# Design review of a peroxidase minibinder

The target is a peroxidase, possibly a single domain of it.

Target sequence: MASETHHTAPTQFAEVDGVRYAYRRLGPEGGVPLVMLQHFTGNLDNWDPALVDALAAEREVVLVDYPGVASSSGTPADTVAQMAQQMISFTVALGLEQIDLLGFSIGGFVAQDMALVRPRLIRRLILVGTGPKGGPGMHGWRNDIETHARAAVPTGEDLLYIFFAHTETSQAKGVEFLGRFLARTEDRDVPSSLASRDAQYDAVLEWGIPDHGALQRLTGIQCPTLILQGDNDLMIPTRGSYLMAGLIPDAQIRIYPDAAHASLFQYPTEAAKDVNEFLG

Starting binder: ELSIVGNAKDIKLAQRLILELVKKIEAYDAGDDLDDDDLKEFLREFVKAHGYELTDEEVESSFETIFKF

Here is the predicted structure of the unmutated complex.
């Protein structure tokens, strides 16, 4: 029987606490599912099909829209702590007792909080293109990055600017990525609203309020953790990944060359291989 | 490509070294007159506290990523 792929998996809905969550689920059942938490303003369609399909070849993958984002109902949260509680509620709605958890960008902020609040829920944690609460360089983005990331009508050029290094090679990989994630033709997700964008940026700003004492929270992340990052992330500085690796007790870190915020979309095959090997 | 695998067995040391690393990052960003070789030696100590010993190439790569990106 043929397995679903990223662009064929149907959008499904789960309801808990008055929120109707939109999600997609694909890959072989029976193991620990991998829940993937999306970047700023991203939705179900905005994951790289090459990455998702490679992960789903080995394990069950669950993609979800946050409350108030895209096809999920409710009001978008404006703190990472609230988003983490909502994602925990989502896992309960699906009857998931234990998950592997991947968080990209703001999804990595959410994943860190989930691992601290519900340590037994998370078997293994993957933090991609993300950074620690209260760390240096976390309070907002460079003006040029913020301008592109918060464009009223986002374009492929905005994604290329914020996600890929400003080199010819990295930009070319970004163009390839854009071609892949636009491939879905049926049952497409809804673009994120400006209200959800603004709420999510408020959450980014709150997470990044300078508080170097907050770094100590990382020592409480008990599960094995894989940190993936580009060597030149202009949005969430690469150095933050070293800080997380230095305090999370059981951490591995991989730094991809000539890559920025979306290293997992620049190197989808390599990132999938690293994640699959880490998850077993 | 840089891959570091470590385990912070001495949490108190890791916590102290992180605070020192943050201070060095902030001083370097502010343009303070820090010696690159001293920073690289600190990175060796930092990673060694996590059970891993950097090669010379890994030290250079880590230094560039942390301080010069």
């Amino acid at each position: 029987m043929a397995s679903e792929t990223h662009h064929t998996a149907p959008t499904q809905f789960a309801e808990v606490d008055g929120v109707r969550y939109a999600y997609r689920r694909l890959g072989p059942e029976g193991g620990v599912p991998l829940v993937m938490l999306q970047h700023f303003t991203g939705n179900l369609d905005n994951w790289d099909p090459a990455l998702v399909d490679a992960l789903a070849a080995e394990r069950e993958v669950v993609l979800v829209d946050y409350p108030g984002v895209a096809s999920s109902s409710g009001t978008p949260a404006d703190t990472v702590a609230q988003m983490a509680q909502q994602m925990i509620s989502f896992t309960v709605a699906l009857g998931l007792e234990q998950i592997d958890l991947l968080g990209f960008s703001i999804g990595g902020f959410v994943a860190q909080d989930m691992a601290l609040v519900r340590p037994r829920l998370i078997r293994r944690l993957i933090l991609v293109g993300t950074g620690p609460k209260g760390g240096p360089g976390m309070h907002g983005w460079r003006n040029d990055i913020e301008t592109h990331a918060r464009a009223a009508v986002p374009t492929g050029e905005d994604l290329l600017y914020i996600f890929f290094a400003h080199t010819e090679t990295s930009q070319a990989k970004g163009v390839e990525f854009l071609g892949r994630f636009l491939a879905r033709t049926e049952d497409r997700d809804v673009p994120s609203s400006l209200a959800s964008r603004d709420a999510q940026y408020d959450a980014v700003l709150e997470w990044g309020i300078p508080d170097h004492g907050a770094l100590q929270r990382l020592t409480g992340i008990q599960c094995p953790t894989l940190i993936l990052q580009g060597d030149n992330d202009l949005m969430i500085p690469t150095r933050g990944s070293y800080l997380m690796a230095g305090l999370i007790p059981d951490a591995q870190i991989r730094i991809y060359p000539d890559a920025a915020h979306a290293s997992l979309f620049q190197y989808p095959t390599e990132a999938a291989k690293d994640v699959n090997e880490f998850l077993g | 490509e840089l891959s570091i695998v470590g385990n912070a067995k001495d949490i108190k040391l890791a916590q102290r070294l992180i605070l020192e690393l943050v201070k060095k990052i902030e001083a370097y960003d502010a343009g303070d007159d820090l010696d690159d070789d001293d920073l690289k030696e600190f990175l060796r100590e930092f990673v060694k506290a996590h059970g891993y010993e950097l090669t010379d190439e890994e030290v250079e790569s880590s230094f560039e990523t942390i301080f010069k990106f």

All structures and effects on binding described here come from computational prediction, with none measured in a laboratory.

## 1. Binder positions 25 and 66

With tryptophan in place of Ile25 and glutamine in place of Ile66, the binder's hold on the target is predicted to loosen. Originally, Ile25 rests against target Arg239, while Ile66 meets target Tyr242 and hydrogen-bonds to Arg239 through its backbone. The candidate yields no reliable pose, so its contacts cannot explain the loss. The starting design remains the template, the best design so far and the basis for the next candidate.

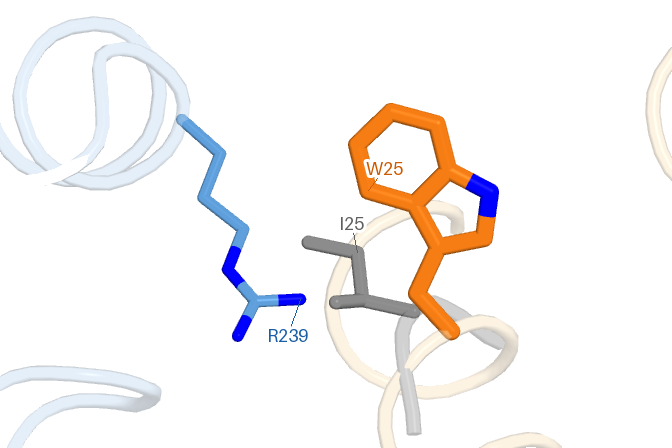
Tryptophan in place of Ile25 near target Arg239, with the old side chain gray, the new one orange and the target blue. Here and below, any dashes link polar atoms that lie close in one sampled model; the description keeps to bonds found in a majority of the models.

## 2. Binder position 18

Threonine in place of Ile18 is expected to leave the binder far better able to bind. Both side chains sit against target Leu243, Gly246 and Leu247, so the smaller, more polar threonine may simply fit this spot more comfortably. Nearby in the first helix, binder Gln15 trades its hydrogen bond with target Gln216 for one to the Leu247 backbone. Thr18 enters the template.

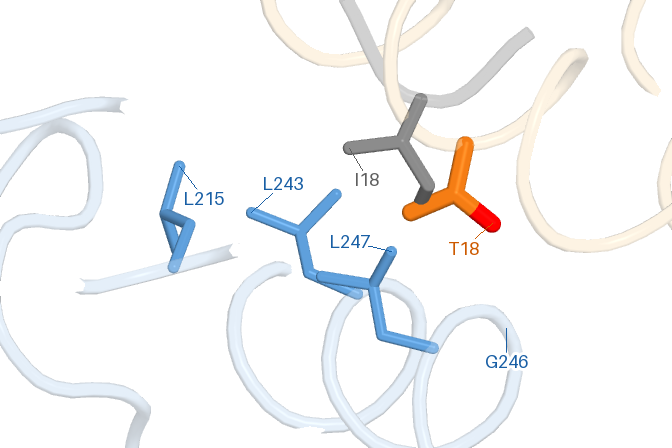
Threonine in place of Ile18, with target Leu215, Leu243, Gly246 and Leu247.

## 3. Binder positions 1 and 14

Against the template, the candidate with methionine in place of Glu1 and glutamine in place of Ala14 is modelled as binding tighter. The binder's first residue shifts from target Pro257 to Arg254 and Tyr256. Where Ala14 only grazes target Gly246, the longer Gln14 lies against it and hydrogen-bonds to its backbone. Either replacement could account for the gain, and both are kept.

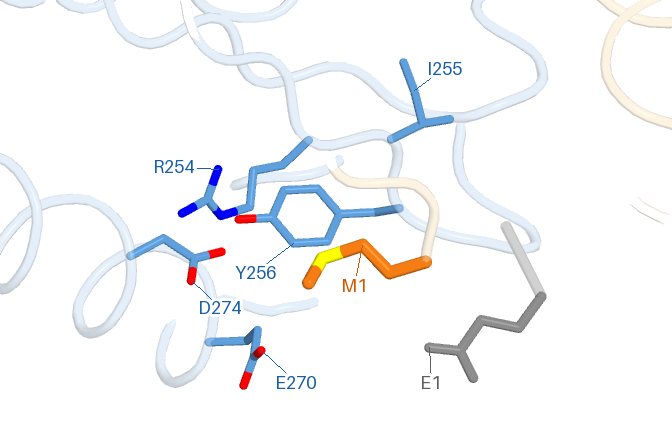
Methionine in place of Glu1 near target Arg254 and Tyr256, with the old binder laid onto the new pose.

## 4. Binder positions 19 and 69

Methionine in place of Leu19, together with glutamine in place of Phe69, seems to help predicted binding. Leu19 touches target Gln216, and the flexible Met19 reaches His212 and Leu247 as well. At the binder's tail, Phe69 lies along target Asp233, Leu234 and Pro237, whereas Gln69 meets Asn232 and hydrogen-bonds to the Asp231 backbone, plausibly suiting this polar loop. Both replacements carry forward, their separate contributions unknown.

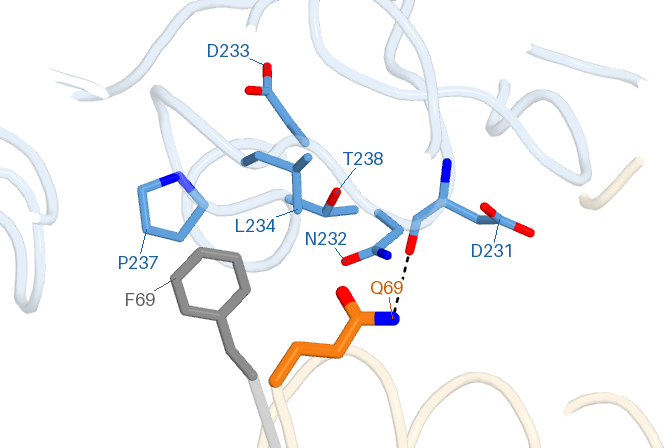
Glutamine in place of Phe69, with target Asp231, Asn232, Asp233, Leu234 and Pro237.

## 5. Binder positions 2 and 6

Given arginine in place of Leu2 and asparagine in place of Gly6, the binder's grip is expected to weaken. Arg2 preserves the backbone pairing with target Ile255 but loses leucine's hydrophobic contact with Tyr242 and Ile255. That loss may outweigh the hydrogen bonds Asn6 adds to the target backbone at Pro249 and Ala251. The template is unchanged.

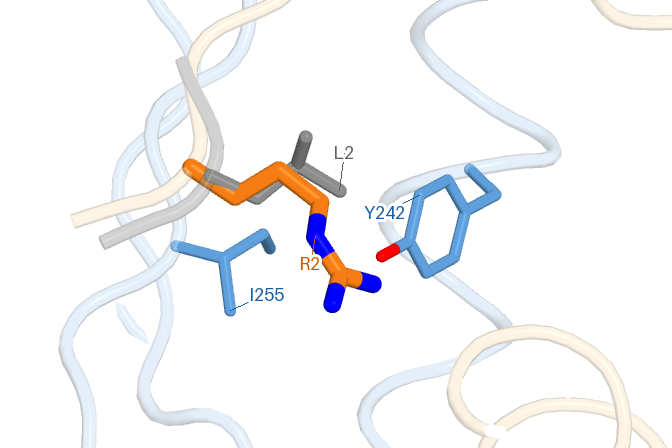
Arginine in place of Leu2, with target Tyr242 and Ile255.

## 6. Binder positions 1 and 21

Isoleucine in place of Met1 and alanine in place of Leu21 are predicted to leave the binder less able to bind. Ile1 retains the contact with target Tyr256 and adds Pro257. Ala21, however, hardly reaches target Leu243, which leucine covers, making lost hydrophobic packing the likelier cause. Neither replacement is kept.

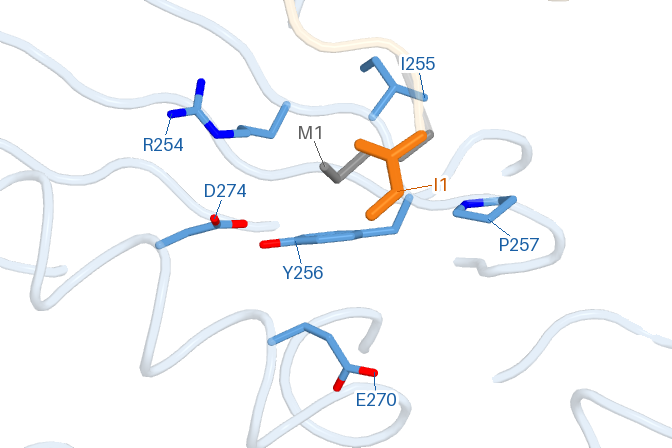
Isoleucine in place of Met1, with target Tyr256 and Pro257.

## 7. Binder positions 5 and 50

Compared with the template, lysine in place of Val5 and leucine in place of His50 give tighter computed binding. Val5 rests on target Gln252, and His50, in the second helix, hydrogen-bonds to the backbone of target Ala251. Their successors only brush the target, Lys5 at Ala251 and Gln252 and Leu50 at Ala245 and Gly246, so the contacts do not explain the gain. Both join the template.

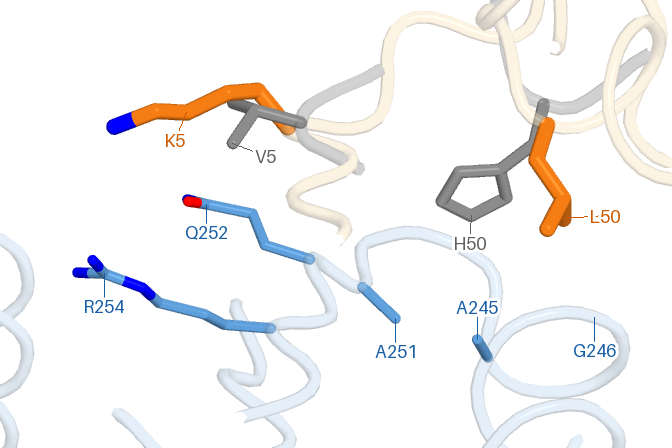
Lysine in place of Val5 and leucine in place of His50, with target Ala245, Gly246, Ala251 and Gln252.

## 8. Binder positions 11 and 14

Leucine in place of Ile11, paired with lysine in place of Gln14, seems not to matter for predicted binding. Leu11 meets target Pro249 as isoleucine does. Gln14 hydrogen-bonds to the target backbone at Ala245 and Gly246, and Lys14 does so at Ala245, Ile248 and Pro249, suggesting that one long donor can stand in for another. The template stays.

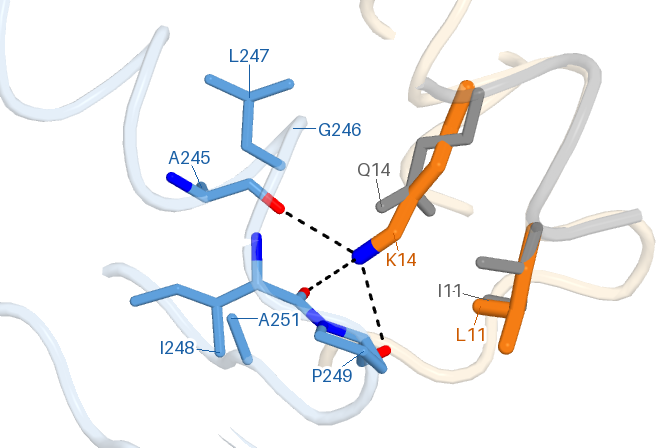
Lysine in place of Gln14 and leucine in place of Ile11, with target Ala245, Gly246, Ile248 and Pro249.

## 9. Binder positions 22 and 26

With leucine in place of Val22 and proline in place of Glu26, the binder's hold is predicted to loosen sharply. Val22 nestles among target Pro136, His212, Leu215 and Leu243, and Glu26 hydrogen-bonds to that histidine. No dependable pose emerges, but leucine may crowd the site, while proline cannot make the same bond and may distort the first helix. Both are dropped.

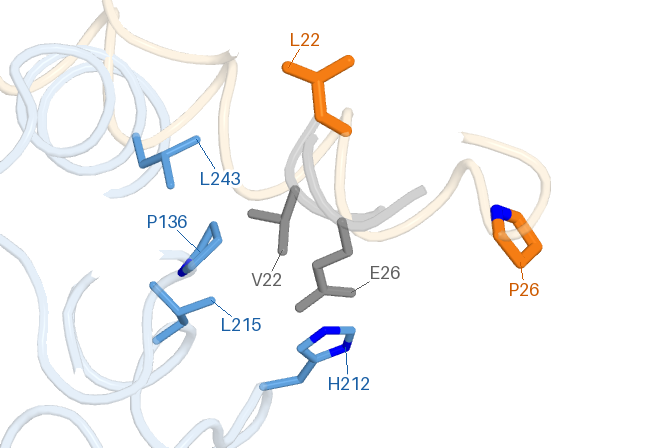
Leucine in place of Val22 and proline in place of Glu26, laid onto the earlier pose near target Pro136, His212, Leu215 and Leu243.

## 10. Binder positions 15 and 66

Serine in place of Gln15 and aspartate in place of Ile66 are expected to leave the binder far less able to bind. The short serine gives up glutamine's packing against target Thr219 and Leu247 and its hydrogen bond to the Leu247 backbone. Asp66 gains a hydrogen bond to target Tyr242 but puts a charge where a hydrophobic side chain lay. Either could be costly, and the template stands.

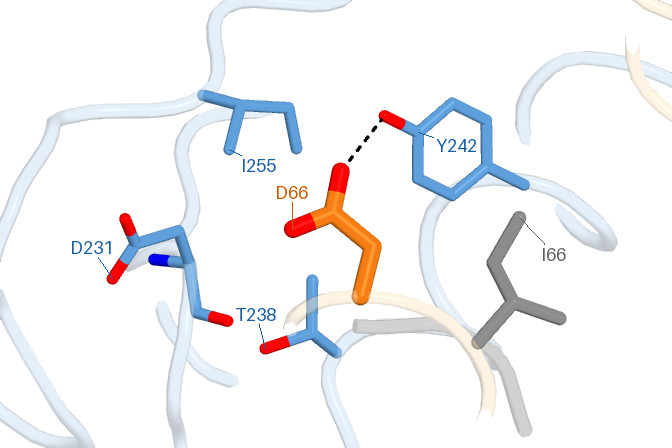
Aspartate in place of Ile66 near target Thr238 and Tyr242, with the old binder laid onto the new pose.

## 11. Binder positions 11 and 65

The candidate with phenylalanine in place of Ile11 and alanine in place of Thr65 is modelled as binding about as well as the template. Phe11 extends beyond target Pro249 to Thr219 and Leu247, but binder Gln15 and Met19 lose their contacts with Leu247, perhaps cancelling the benefit. Ala65, like threonine, touches target Thr238. Neither is adopted.

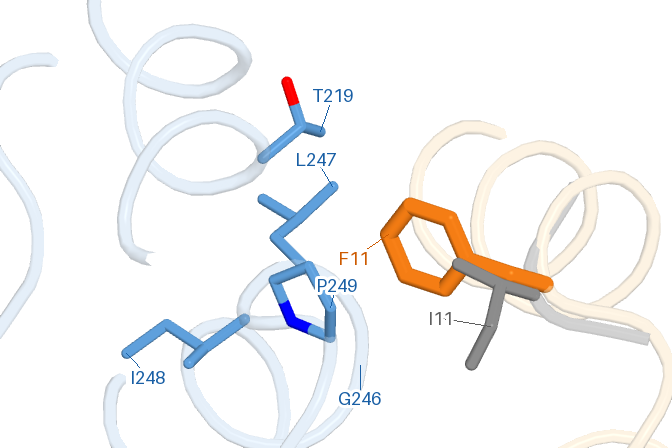
Phenylalanine in place of Ile11, with target Thr219, Leu247 and Pro249.

## 12. Binder positions 18 and 46

Arginine in place of Thr18, combined with tryptophan in place of Phe46, seems to hurt predicted binding badly. In the template, Thr18 fits against target Leu243, Gly246 and Leu247 and hydrogen-bonds to the Gly246 backbone, while Phe46 meets target Tyr242 and Gly246. The candidate cannot be placed with confidence, possibly because larger side chains prevent this close approach. The template is retained.

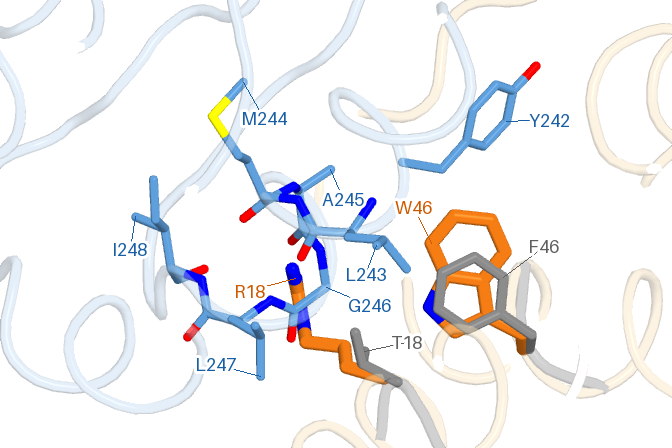
Arginine in place of Thr18 and tryptophan in place of Phe46, with target Tyr242, Leu243, Gly246 and Leu247.

## 13. Binder positions 1 and 14

Given isoleucine in place of Met1 and lysine in place of Gln14, the binder's grip is expected to stay about the same. Ile1 again adds target Pro257, and Lys14 again bonds to the target backbone at Ala245, Ile248 and Pro249. Since Ile1 is tolerated here, Ala21 looks more likely to explain the loss in candidate 6. The template keeps Met1 and Gln14.

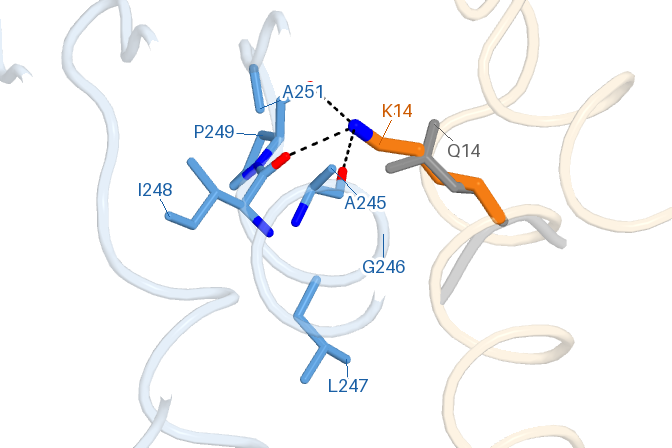
Lysine in place of Gln14, with target Ala245, Gly246, Ile248 and Pro249.

## 14. Binder positions 2 and 18

Aspartate in place of Leu2 and tryptophan in place of Thr18 are predicted to leave the binder much less able to bind. Without a trustworthy pose, the cause can only be inferred. Aspartate removes the hydrophobic side chain that meets target Tyr242 and Ile255, and tryptophan is probably too bulky for threonine's place beside target Gly246. Neither carries forward.

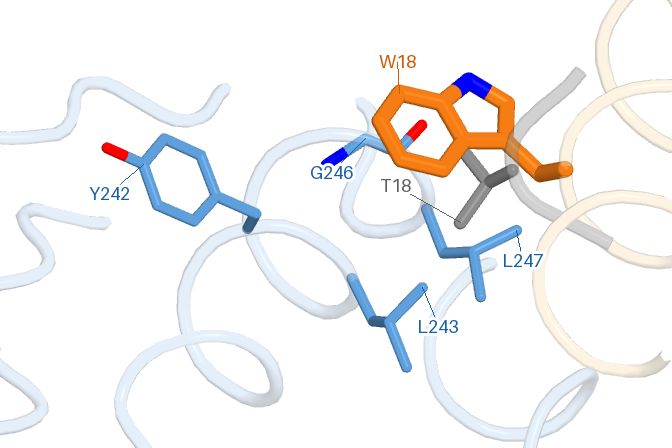
Tryptophan in place of Thr18, with target Tyr242, Leu243, Gly246 and Leu247.

## 15. Binder positions 3 and 65

Set against the template, tyrosine in place of Ser3 and glutamine in place of Thr65 give much the same computed binding. Tyr3 lies against target Ile253 and Arg254, which serine scarcely reaches, and hydrogen-bonds to Gln252. Gln65 keeps target Thr238, adds Asp231 and bonds to Tyr242. The new polar contacts may merely replace bonds to water, and the template is unchanged.

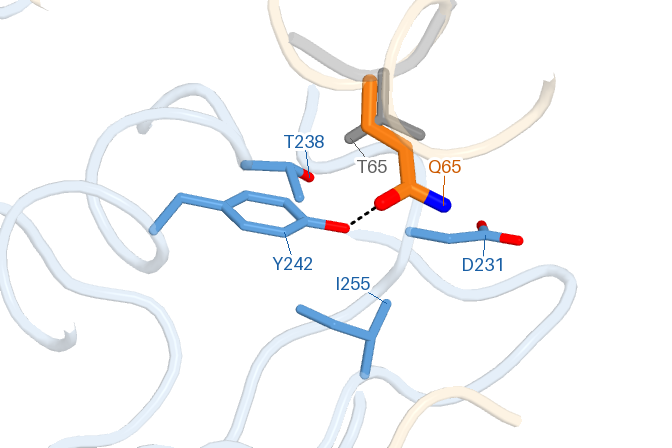
Glutamine in place of Thr65, with target Asp231, Thr238 and Tyr242.

## 16. Binder positions 6 and 50

Glutamate in place of Gly6, along with tyrosine in place of Leu50, seems to hurt predicted binding. Before and after, position 6 only skims target Ala251, as position 50 does Ala245 and Gly246. Binder Phe46 loses contact with target Tyr242, but otherwise the contacts offer little explanation. Neither replacement is kept.

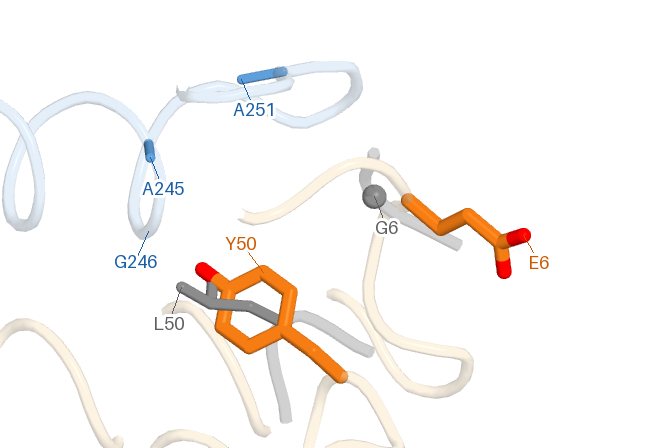
Tyrosine in place of Leu50 and glutamate in place of Gly6, with target Ala245, Gly246 and Ala251.

## The resulting design

The best design overall is candidate 7, which carries Met1, Lys5, Gln14, Thr18, Met19, Leu50 and Gln69. It is predicted to bind far better than the start, with a confidently modelled interface.

Final binder: MLSIKGNAKDIKLQQRLTMELVKKIEAYDAGDDLDDDDLKEFLREFVKALGYELTDEEVESSFETIFKQ

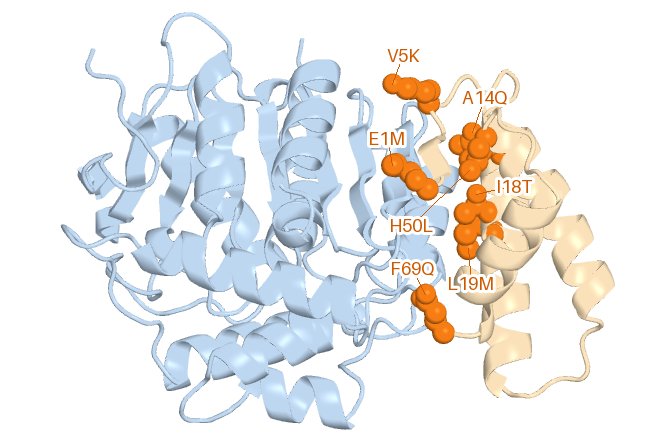
The whole final complex, with the target pale blue, the binder pale orange and side chains that differ from the start as orange spheres.

## What this target wants from a binder

The predictions favor a first helix seated closely against target Leu243, Gly246 and Leu247. The clearest preference is for compact threonine at binder position 18, the only replacement tested alone. Around it, the favored design has long hydrogen-bond donors at 14 and 15 to reach the target backbone, and hydrophobic side chains at 19, 21, 22 and 25. The binder's acidic Glu26 and Asp29 engage target His212 and Arg239, respectively.

On the binder's strand, Leu2 and Ile4 supply backbone pairing and hydrophobic contact with target Ile255 and Ile253. Binder Leu2, Phe46 and Ile66 give target Tyr242 nonpolar neighbors, and polar Gln69 meets the target loop at Asp231 and Asn232.

Paired replacements make the cautions less certain, but the predictions argue against bulk at binder position 18, charge at 2 or 66, shortened side chains at 15 or 21, proline within the first helix and replacing Gly6. Positions 3, 11 and 65 appear tolerant, although the extra contacts tried there bring no predicted gain.